# Mutating a helical minibinder against a SiaC family domain

The starting design is a 63-residue minibinder that rests its third helix on the target, a SiaC family regulatory phosphoprotein domain-containing protein from Cytophagales. All structures and binding effects here are inferred by computation, not observed.

Target sequence: MKNLFQAPGSYTPYVSLDQNGKFEIKGESNMEYPQQFFEPIFDWLEKFIAESKLPIQFDVKMRYYNTGTSRTLFEIFSLLEKSDSPVAVNWYASTRDTDMIDDGDGFQEDFPSLNFNVIIQREVAYE

Starting design: SAGYERLYREFAPLLREAVEVSPELKGRSEALLEYFRRKGTAKKIRAFQRGVFRILLEAKEAQ

Modelled complex:
Amino acid sequence: MKNLFQAPGSYTPYVSLDQNGKFEIKGESNMEYPQQFFEPIFDWLEKFIAESKLPIQFDVKMRYYNTGTSRTLFEIFSLLEKSDSPVAVNWYASTRDTDMIDDGDGFQEDFPSLNFNVIIQREVAYE
Amino acid sequence: SAGYERLYREFAPLLREAVEVSPELKGRSEALLEYFRRKGTAKKIRAFQRGVFRILLEAKEAQ
Repeated sequence: MKNLFQAPGSYTPYVSLDQNGKFEIKGESNMEYPQQFFEPIFDWLEKFIAESKLPIQFDVKMRYYNTGTSRTLFEIFSLLEKSDSPVAVNWYASTRDTDMIDDGDGFQEDFPSLNFNVIIQREVAYE
Repeated sequence: SAGYERLYREFAPLLREAVEVSPELKGRSEALLEYFRRKGTAKKIRAFQRGVFRILLEAKEAQ
């Protein structure tokens, strides 16, 4: 399978899905209808989980996301729980962004089967 | 509250559809709505949403 790359746009995040199991989403997601943007990402992830035995490391560095993207992230984490290989999710949040910290804590509680790490930093690289 | 009523209007129809598919989710759906009606949602919008998303996912997987 080929790597998937989505450059950041005005309302869409950077996405990098590498066949070596290293995944990243970063920036901002403010799409009213995120389904079209995320559909190829779901298709890629489903194929990776079905065909690869490699461990997954998923780095999440979101400056902002809306409700539709929150639901998408929930569904992505649910899909990753189905992997037979180890999955680590690294949720990055700025020390000043208490809402993003709280969101990370909430996802961690909702997905106890994942190695879900809330990483609090003074500065997060969203670019 | 006005915040709860907006969330209720947005998600209650989806929760009703989920319960039609999987009736055993009715109690959890009602408990989720009652909890956030009582506690308010001003600082807990994401927690309410994740509770809803879990119920919707379980209903989808029950099919």

The binder's Phe53 lies against target Ser70, Arg71 and Phe74, and binder Arg50 and Arg54 also touch that Phe74. Binder Arg46, Arg50 and Glu61 form salt bridges with target Asp103, Asp110 and Lys82, respectively. Each round mutates the best design so far and is compared with it.

## Round 1

The model estimates that Glu10Phe/Arg54His greatly diminishes binding. Binder Arg54 had leaned on target Phe74 and hydrogen-bonded to the backbone of target Asp110, a reach that histidine may be too short to match. Binder Glu10, in helix 1, only grazed target Thr67. The variant cannot be placed reliably, so its new contacts are unknown.

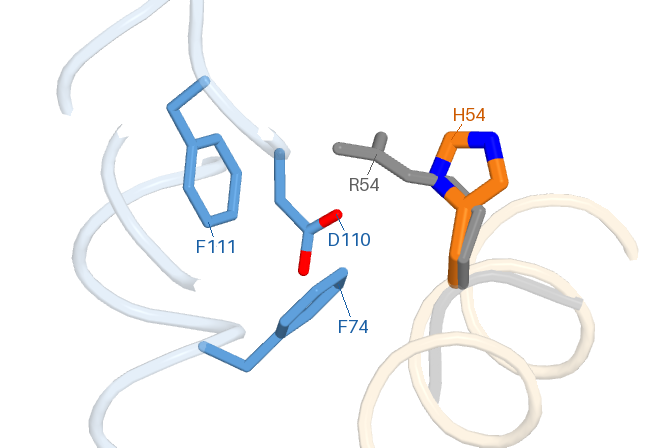
Arg54His, overlaid on the earlier pose near target Phe74 and Asp110, with the old side chain gray, the new one orange and target residues blue. Throughout, dashed lines are the polar contacts of just the one model drawn; a bond that most other predictions lack is treated as absent in the text.

## Round 2

Following Glu10Phe/Arg46Lys/Phe53Tyr/Arg54His, predicted affinity falls sharply. Again no dependable pose emerges. Binder Arg46 had engaged both target Asp103 and the backbone of target Tyr65; lysine keeps the charge but has fewer hydrogen-bond donors. The previous round's pair of mutations could explain the loss alone, however.

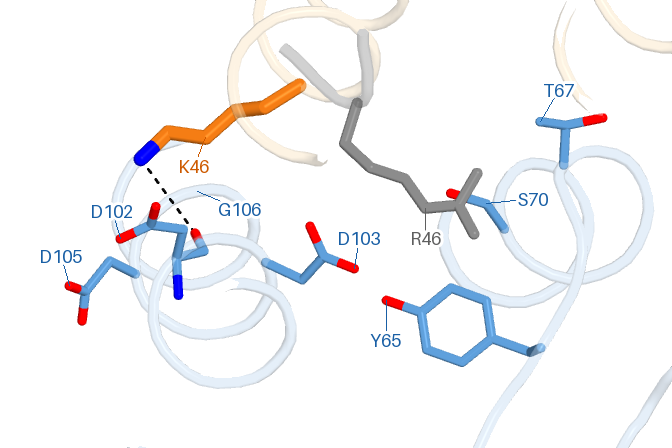
Arg46Lys near target Tyr65, Ser70 and Asp103.

## Round 3

The predicted outcome of Arg46Val/Phe53Ile/Arg54Lys/Leu57Thr is a large loss of binding. All four sit on helix 3, and the binding mode becomes uncertain. Valine cannot form a salt bridge with target Asp103, and isoleucine lacks the flat ring that lay against target Arg71 and Phe74.

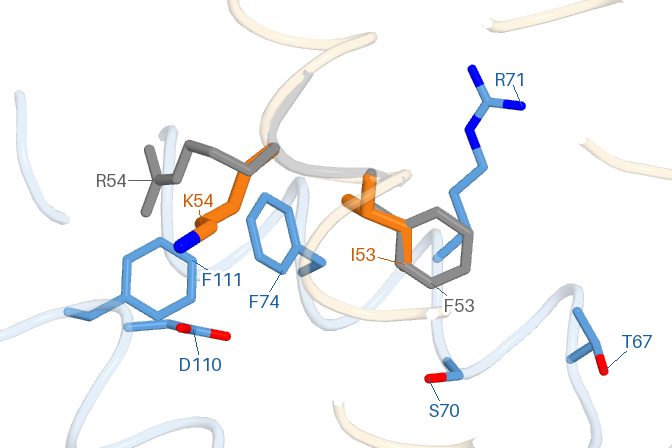
Arg54Lys/Phe53Ile, overlaid on the earlier pose near target Arg71, Phe74 and Asp110.

## Round 4

If Leu14Trp/Arg50Ile/Arg54Lys/Glu61Gln is introduced, binding is expected to suffer. The mutations remove the charges that paired with target Asp110 and Lys82, and add bulk near target Arg71. With no trustworthy pose, any of these could be responsible. The starting design remains the best so far.

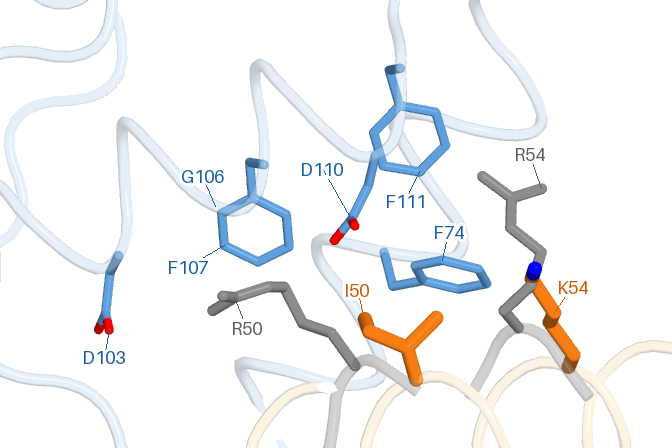
Arg50Ile/Arg54Lys near target Phe74, Phe107 and Asp110.

## Round 5

The model estimates that Arg6Lys/Ala42Lys/Phe48Thr/Gln49Glu boosts binding. Binder Lys42 reaches target Asp99, which alanine did not, and its positive charge plausibly suits that acidic patch. Binder Glu49 keeps glutamine's hydrogen bond to target Thr67 and now also presses against it, as does binder Leu7. On the binder, Lys6 just brushes the target and Thr48 stays clear. All four mutations carry forward, with no single one shown to be the cause.

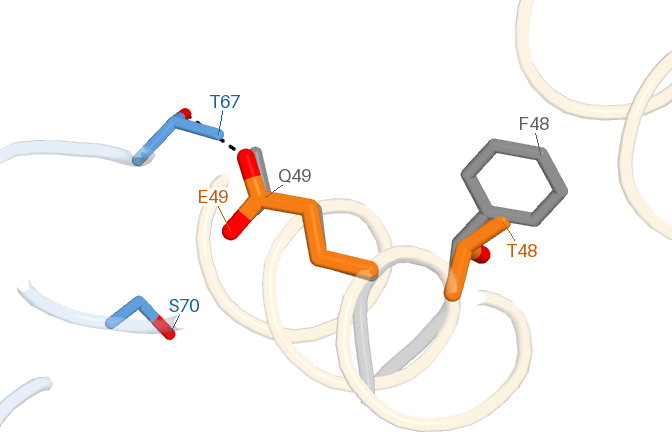
Gln49Glu/Phe48Thr near target Thr67 and Ser70.

## Round 6

Following Leu25Tyr/Arg28Glu/Phe36His/Gly51Lys, predicted affinity rises sharply. None of these positions holds a steady target contact before or after. The effect seems indirect, perhaps because replacing glycine steadies helix 3 or the helix 2 mutations adjust the fold.

Binder Lys6 gains hydrogen bonds to target Asn30 and Tyr64, and binder Glu10 to the backbone of target Thr67. Binder Leu7 leaves that threonine, and binder Arg46 sits less snugly against target Asp103. This becomes the best design so far.

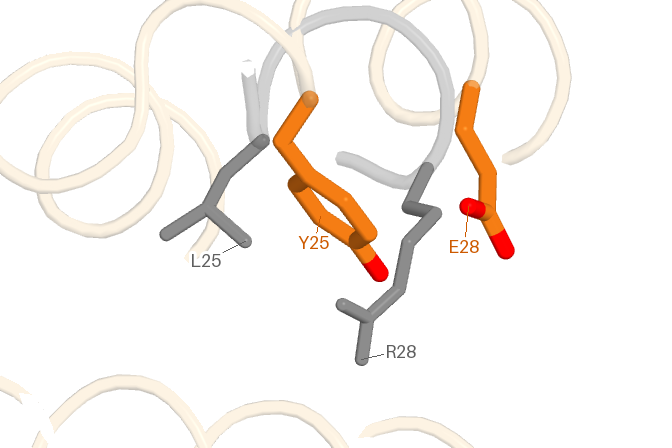
Leu25Tyr/Arg28Glu, with the old binder overlaid on the new pose and no target residue close enough to draw.

## Round 7

The predicted outcome of Leu14Met/Glu17Leu/Leu56Val/Leu57Asp is a large loss of binding. Binder Asp57 takes over the salt bridge to target Arg71 from binder Glu17, but gives up leucine's nonpolar contact with target Phe74. Binder Lys60 ends up near the like-charged target Arg71, and the bridge to target Lys82 disappears. New contacts, including binder Met14 against target Thr67, apparently do not compensate.

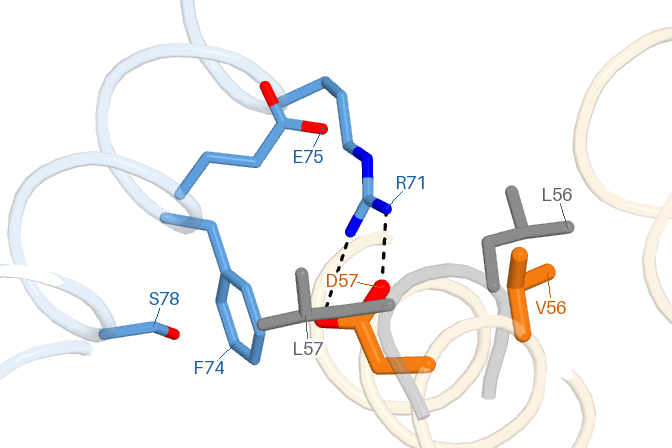
Leu57Asp/Leu56Val near target Arg71, Phe74 and Ser78.

## Round 8

If Leu14Val/Lys43Glu/Glu49Arg/Arg50Met is introduced, binding is expected to be badly impaired. The pose is unresolved. Binder Lys43 had touched target Asp102, which may repel a glutamate. Methionine could cover target Phe74 and Phe107 as binder Arg50 did, but cannot pair with target Asp110.

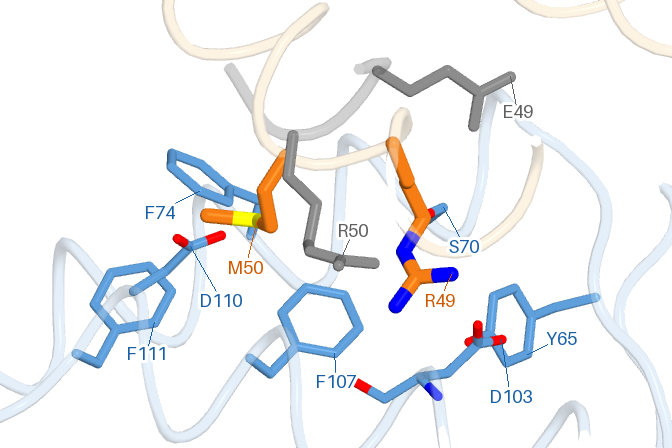
Arg50Met/Glu49Arg, overlaid on the earlier pose near target Ser70, Phe74 and Asp110.

## Round 9

The model estimates that Gly3Ala/Ala18Leu strengthens binding. Neither of these helix 1 positions holds a steady target contact, so the interface does not explain the gain. Alanine favors helices more than glycine does, and leucine may improve packing within the binder. Both mutations are kept.

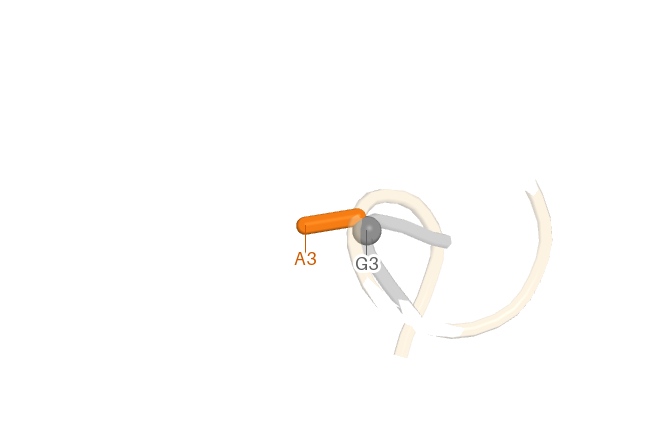
Gly3Ala, with no target residue close enough to draw.

## Round 10

Following Lys6Arg/His36Phe/Lys42Ile/Glu49Gln, predicted affinity is roughly maintained. Binder Arg6 loses lysine's hydrogen bonds to target Asn30 and Tyr64. Binder Ile42 still touches target Asp99 but without a salt bridge, while binder Gln49 holds target Thr67 as glutamate did. The lost bonds seem dispensable, unless the mutations offset one another. The round 9 design stays in place.

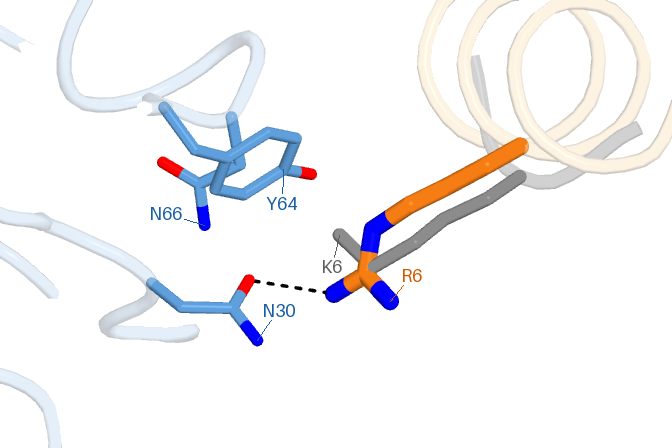
Lys6Arg near target Asn30 and Tyr64.

## Round 11

The predicted outcome of Glu17Trp/Lys42Ile/Arg50Trp/Leu57Asn is a steep drop in binding. No convincing complex forms in the model. Lys42Ile was tolerated in round 10, so suspicion falls on the others. The tryptophans forfeit salt bridges to target Arg71 and Asp110, and asparagine is a polar substitute for the leucine against target Phe74.

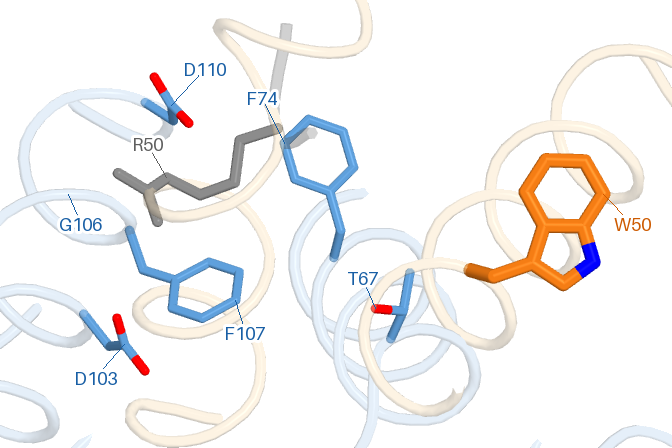
Arg50Trp, overlaid on the earlier pose near target Phe74, Phe107 and Asp110.

## Round 12

If Glu10Gln/Lys43Tyr/Phe53Asp/Arg54Ile is introduced, binding is expected to weaken severely. The variant's placement is uncertain. Aspartate likely cannot replace the ring that spanned target Thr67, Ser70, Arg71 and Phe74, and isoleucine's side chain cannot hydrogen-bond to the backbone of target Asp110.

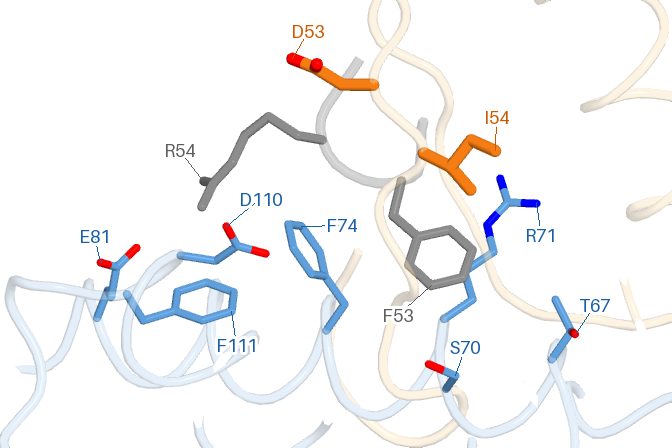
Phe53Asp/Arg54Ile, overlaid on the earlier pose near target Arg71, Phe74 and Asp110.

## Round 13

The model estimates that Glu10Pro/Lys42Asp/Glu49Gln/Leu57Glu greatly reduces binding. It finds no reliable pose. Proline cannot make glutamate's hydrogen bonds to target Thr67 and may kink helix 1. Binder Asp42 would face the like-charged target Asp99, and binder Glu57 would put a charge beside target Phe74.

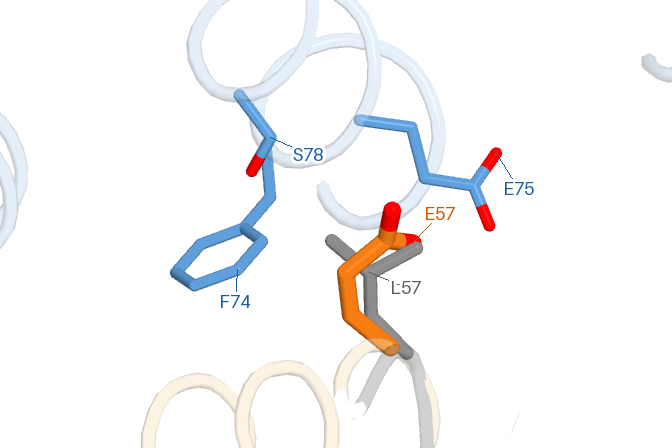
Leu57Glu near target Phe74, Glu75 and Ser78.

## Round 14

Following Lys6Leu/Lys43Asn/Arg46Tyr/Phe53Trp, predicted affinity decreases steeply. The binder shifts. Its Tyr46 only skims target Asp103, losing arginine's salt bridge and the backbone bond to target Tyr65, while its Leu6 lets go of the target. Binder Trp53 still covers target Phe74 but leaves target Thr67, which also loses hydrogen bonds from binder Glu10 and Glu49. A new bond from binder Asn43 to target Asp102 appears insufficient.

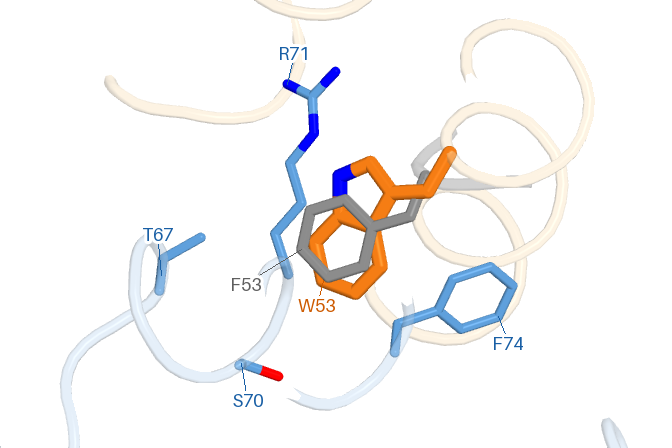
Phe53Trp near target Thr67, Ser70, Arg71 and Phe74.

## Round 15

The predicted outcome of Phe53Gln/Arg54Lys is a large loss of binding. Binder Gln53 still touches target Arg71 and Phe74, but no longer target Thr67 or Ser70. Binder Lys54 stays on target Phe74 but drops the backbone bond to target Asp110. Net charge is unchanged, which suggests that shape and hydrogen bonding matter at one or both positions.

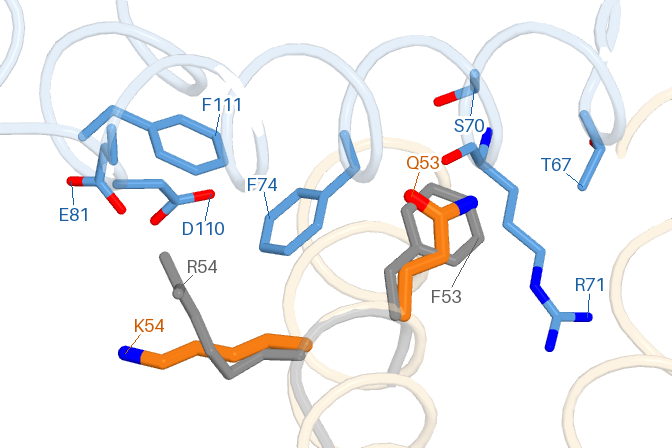
Phe53Gln/Arg54Lys near target Ser70, Arg71, Phe74 and Asp110.

## Round 16

If Lys42Ser/Thr48Phe/Glu49Met/Lys51Ala is introduced, binding is expected to be much poorer. Binder Ser42 no longer reaches target Asp99, and binder Met49 touches target Thr67 without a hydrogen bond. Binder Arg46 turns to target Asp99, abandoning the backbone of target Tyr65, and binder Lys6 loses its hydrogen bonds. Binder Arg50 gains a salt bridge to target Asp103, but the rearranged network seems a worse fit. Binder positions 48 and 51 remain off the interface.

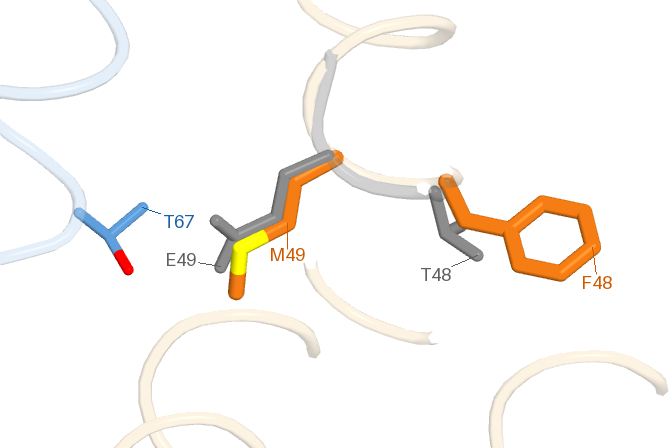
Glu49Met/Thr48Phe near target Thr67.

## Round 17

The model estimates that Glu17Gln/Glu49Asp/Phe53Tyr/Arg54Met greatly diminishes binding. The pose is again in doubt. Although the mutations look modest, they rule out binder position 17's salt bridge to target Arg71 and position 54's side-chain bond to target Asp110. They also shorten the reach toward target Thr67 and add a hydroxyl to the central ring.

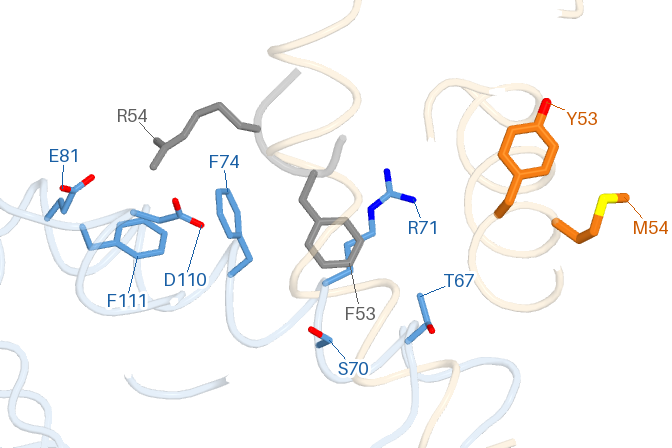
Phe53Tyr/Arg54Met, overlaid on the earlier pose near target Arg71, Phe74 and Asp110.

## What the target wants

The best design overall comes from round 9 and carries the mutations of rounds 5, 6 and 9. Its modelled interface is confident, and it is predicted to bind far better than the starting design.

Final design: SAAYEKLYREFAPLLRELVEVSPEYKGESEALLEYHRRKGTKKKIRATERKVFRILLEAKEAQ

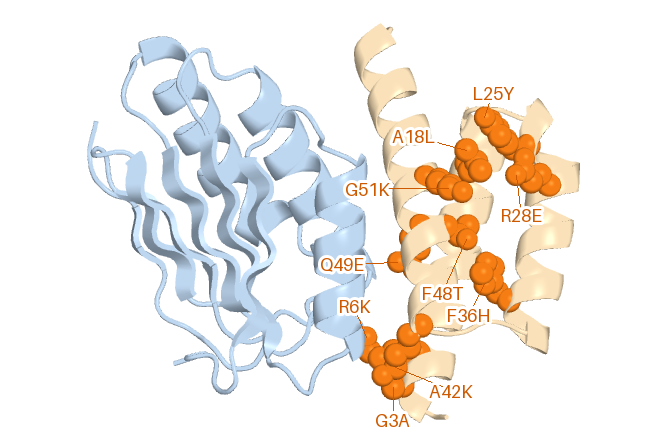
The final complex, with the target pale blue, the binder pale orange and side chains that differ from the start as orange spheres.

The predictions favor keeping the center of helix 3 intact. That means binder Phe53 across target Thr67, Ser70, Arg71 and Phe74, with a nonpolar Leu57 beside it. It also means arginines at binder positions 46, 50 and 54, which combine packing with bonds to target Tyr65, Asp103 and Asp110. Every variant altering these five positions fares worse, though always with several mutations at once.

Around that center, the models favor acids at binder positions 10, 17 and 61, facing target Thr67, Arg71 and Lys82, and glutamate or glutamine at 49 to hydrogen-bond with target Thr67. Binder lysines at 42 and 43 suit target Asp99 and Asp102, although positions 42 and 6 allow some latitude.

The predictions argue against acids facing that aspartate patch, polar replacements for the binder's Phe53 or Leu57, and treating lysine as equivalent to arginine in the center. The predicted gains come from the interface edge and from outside it, including rounds that replace helical glycines.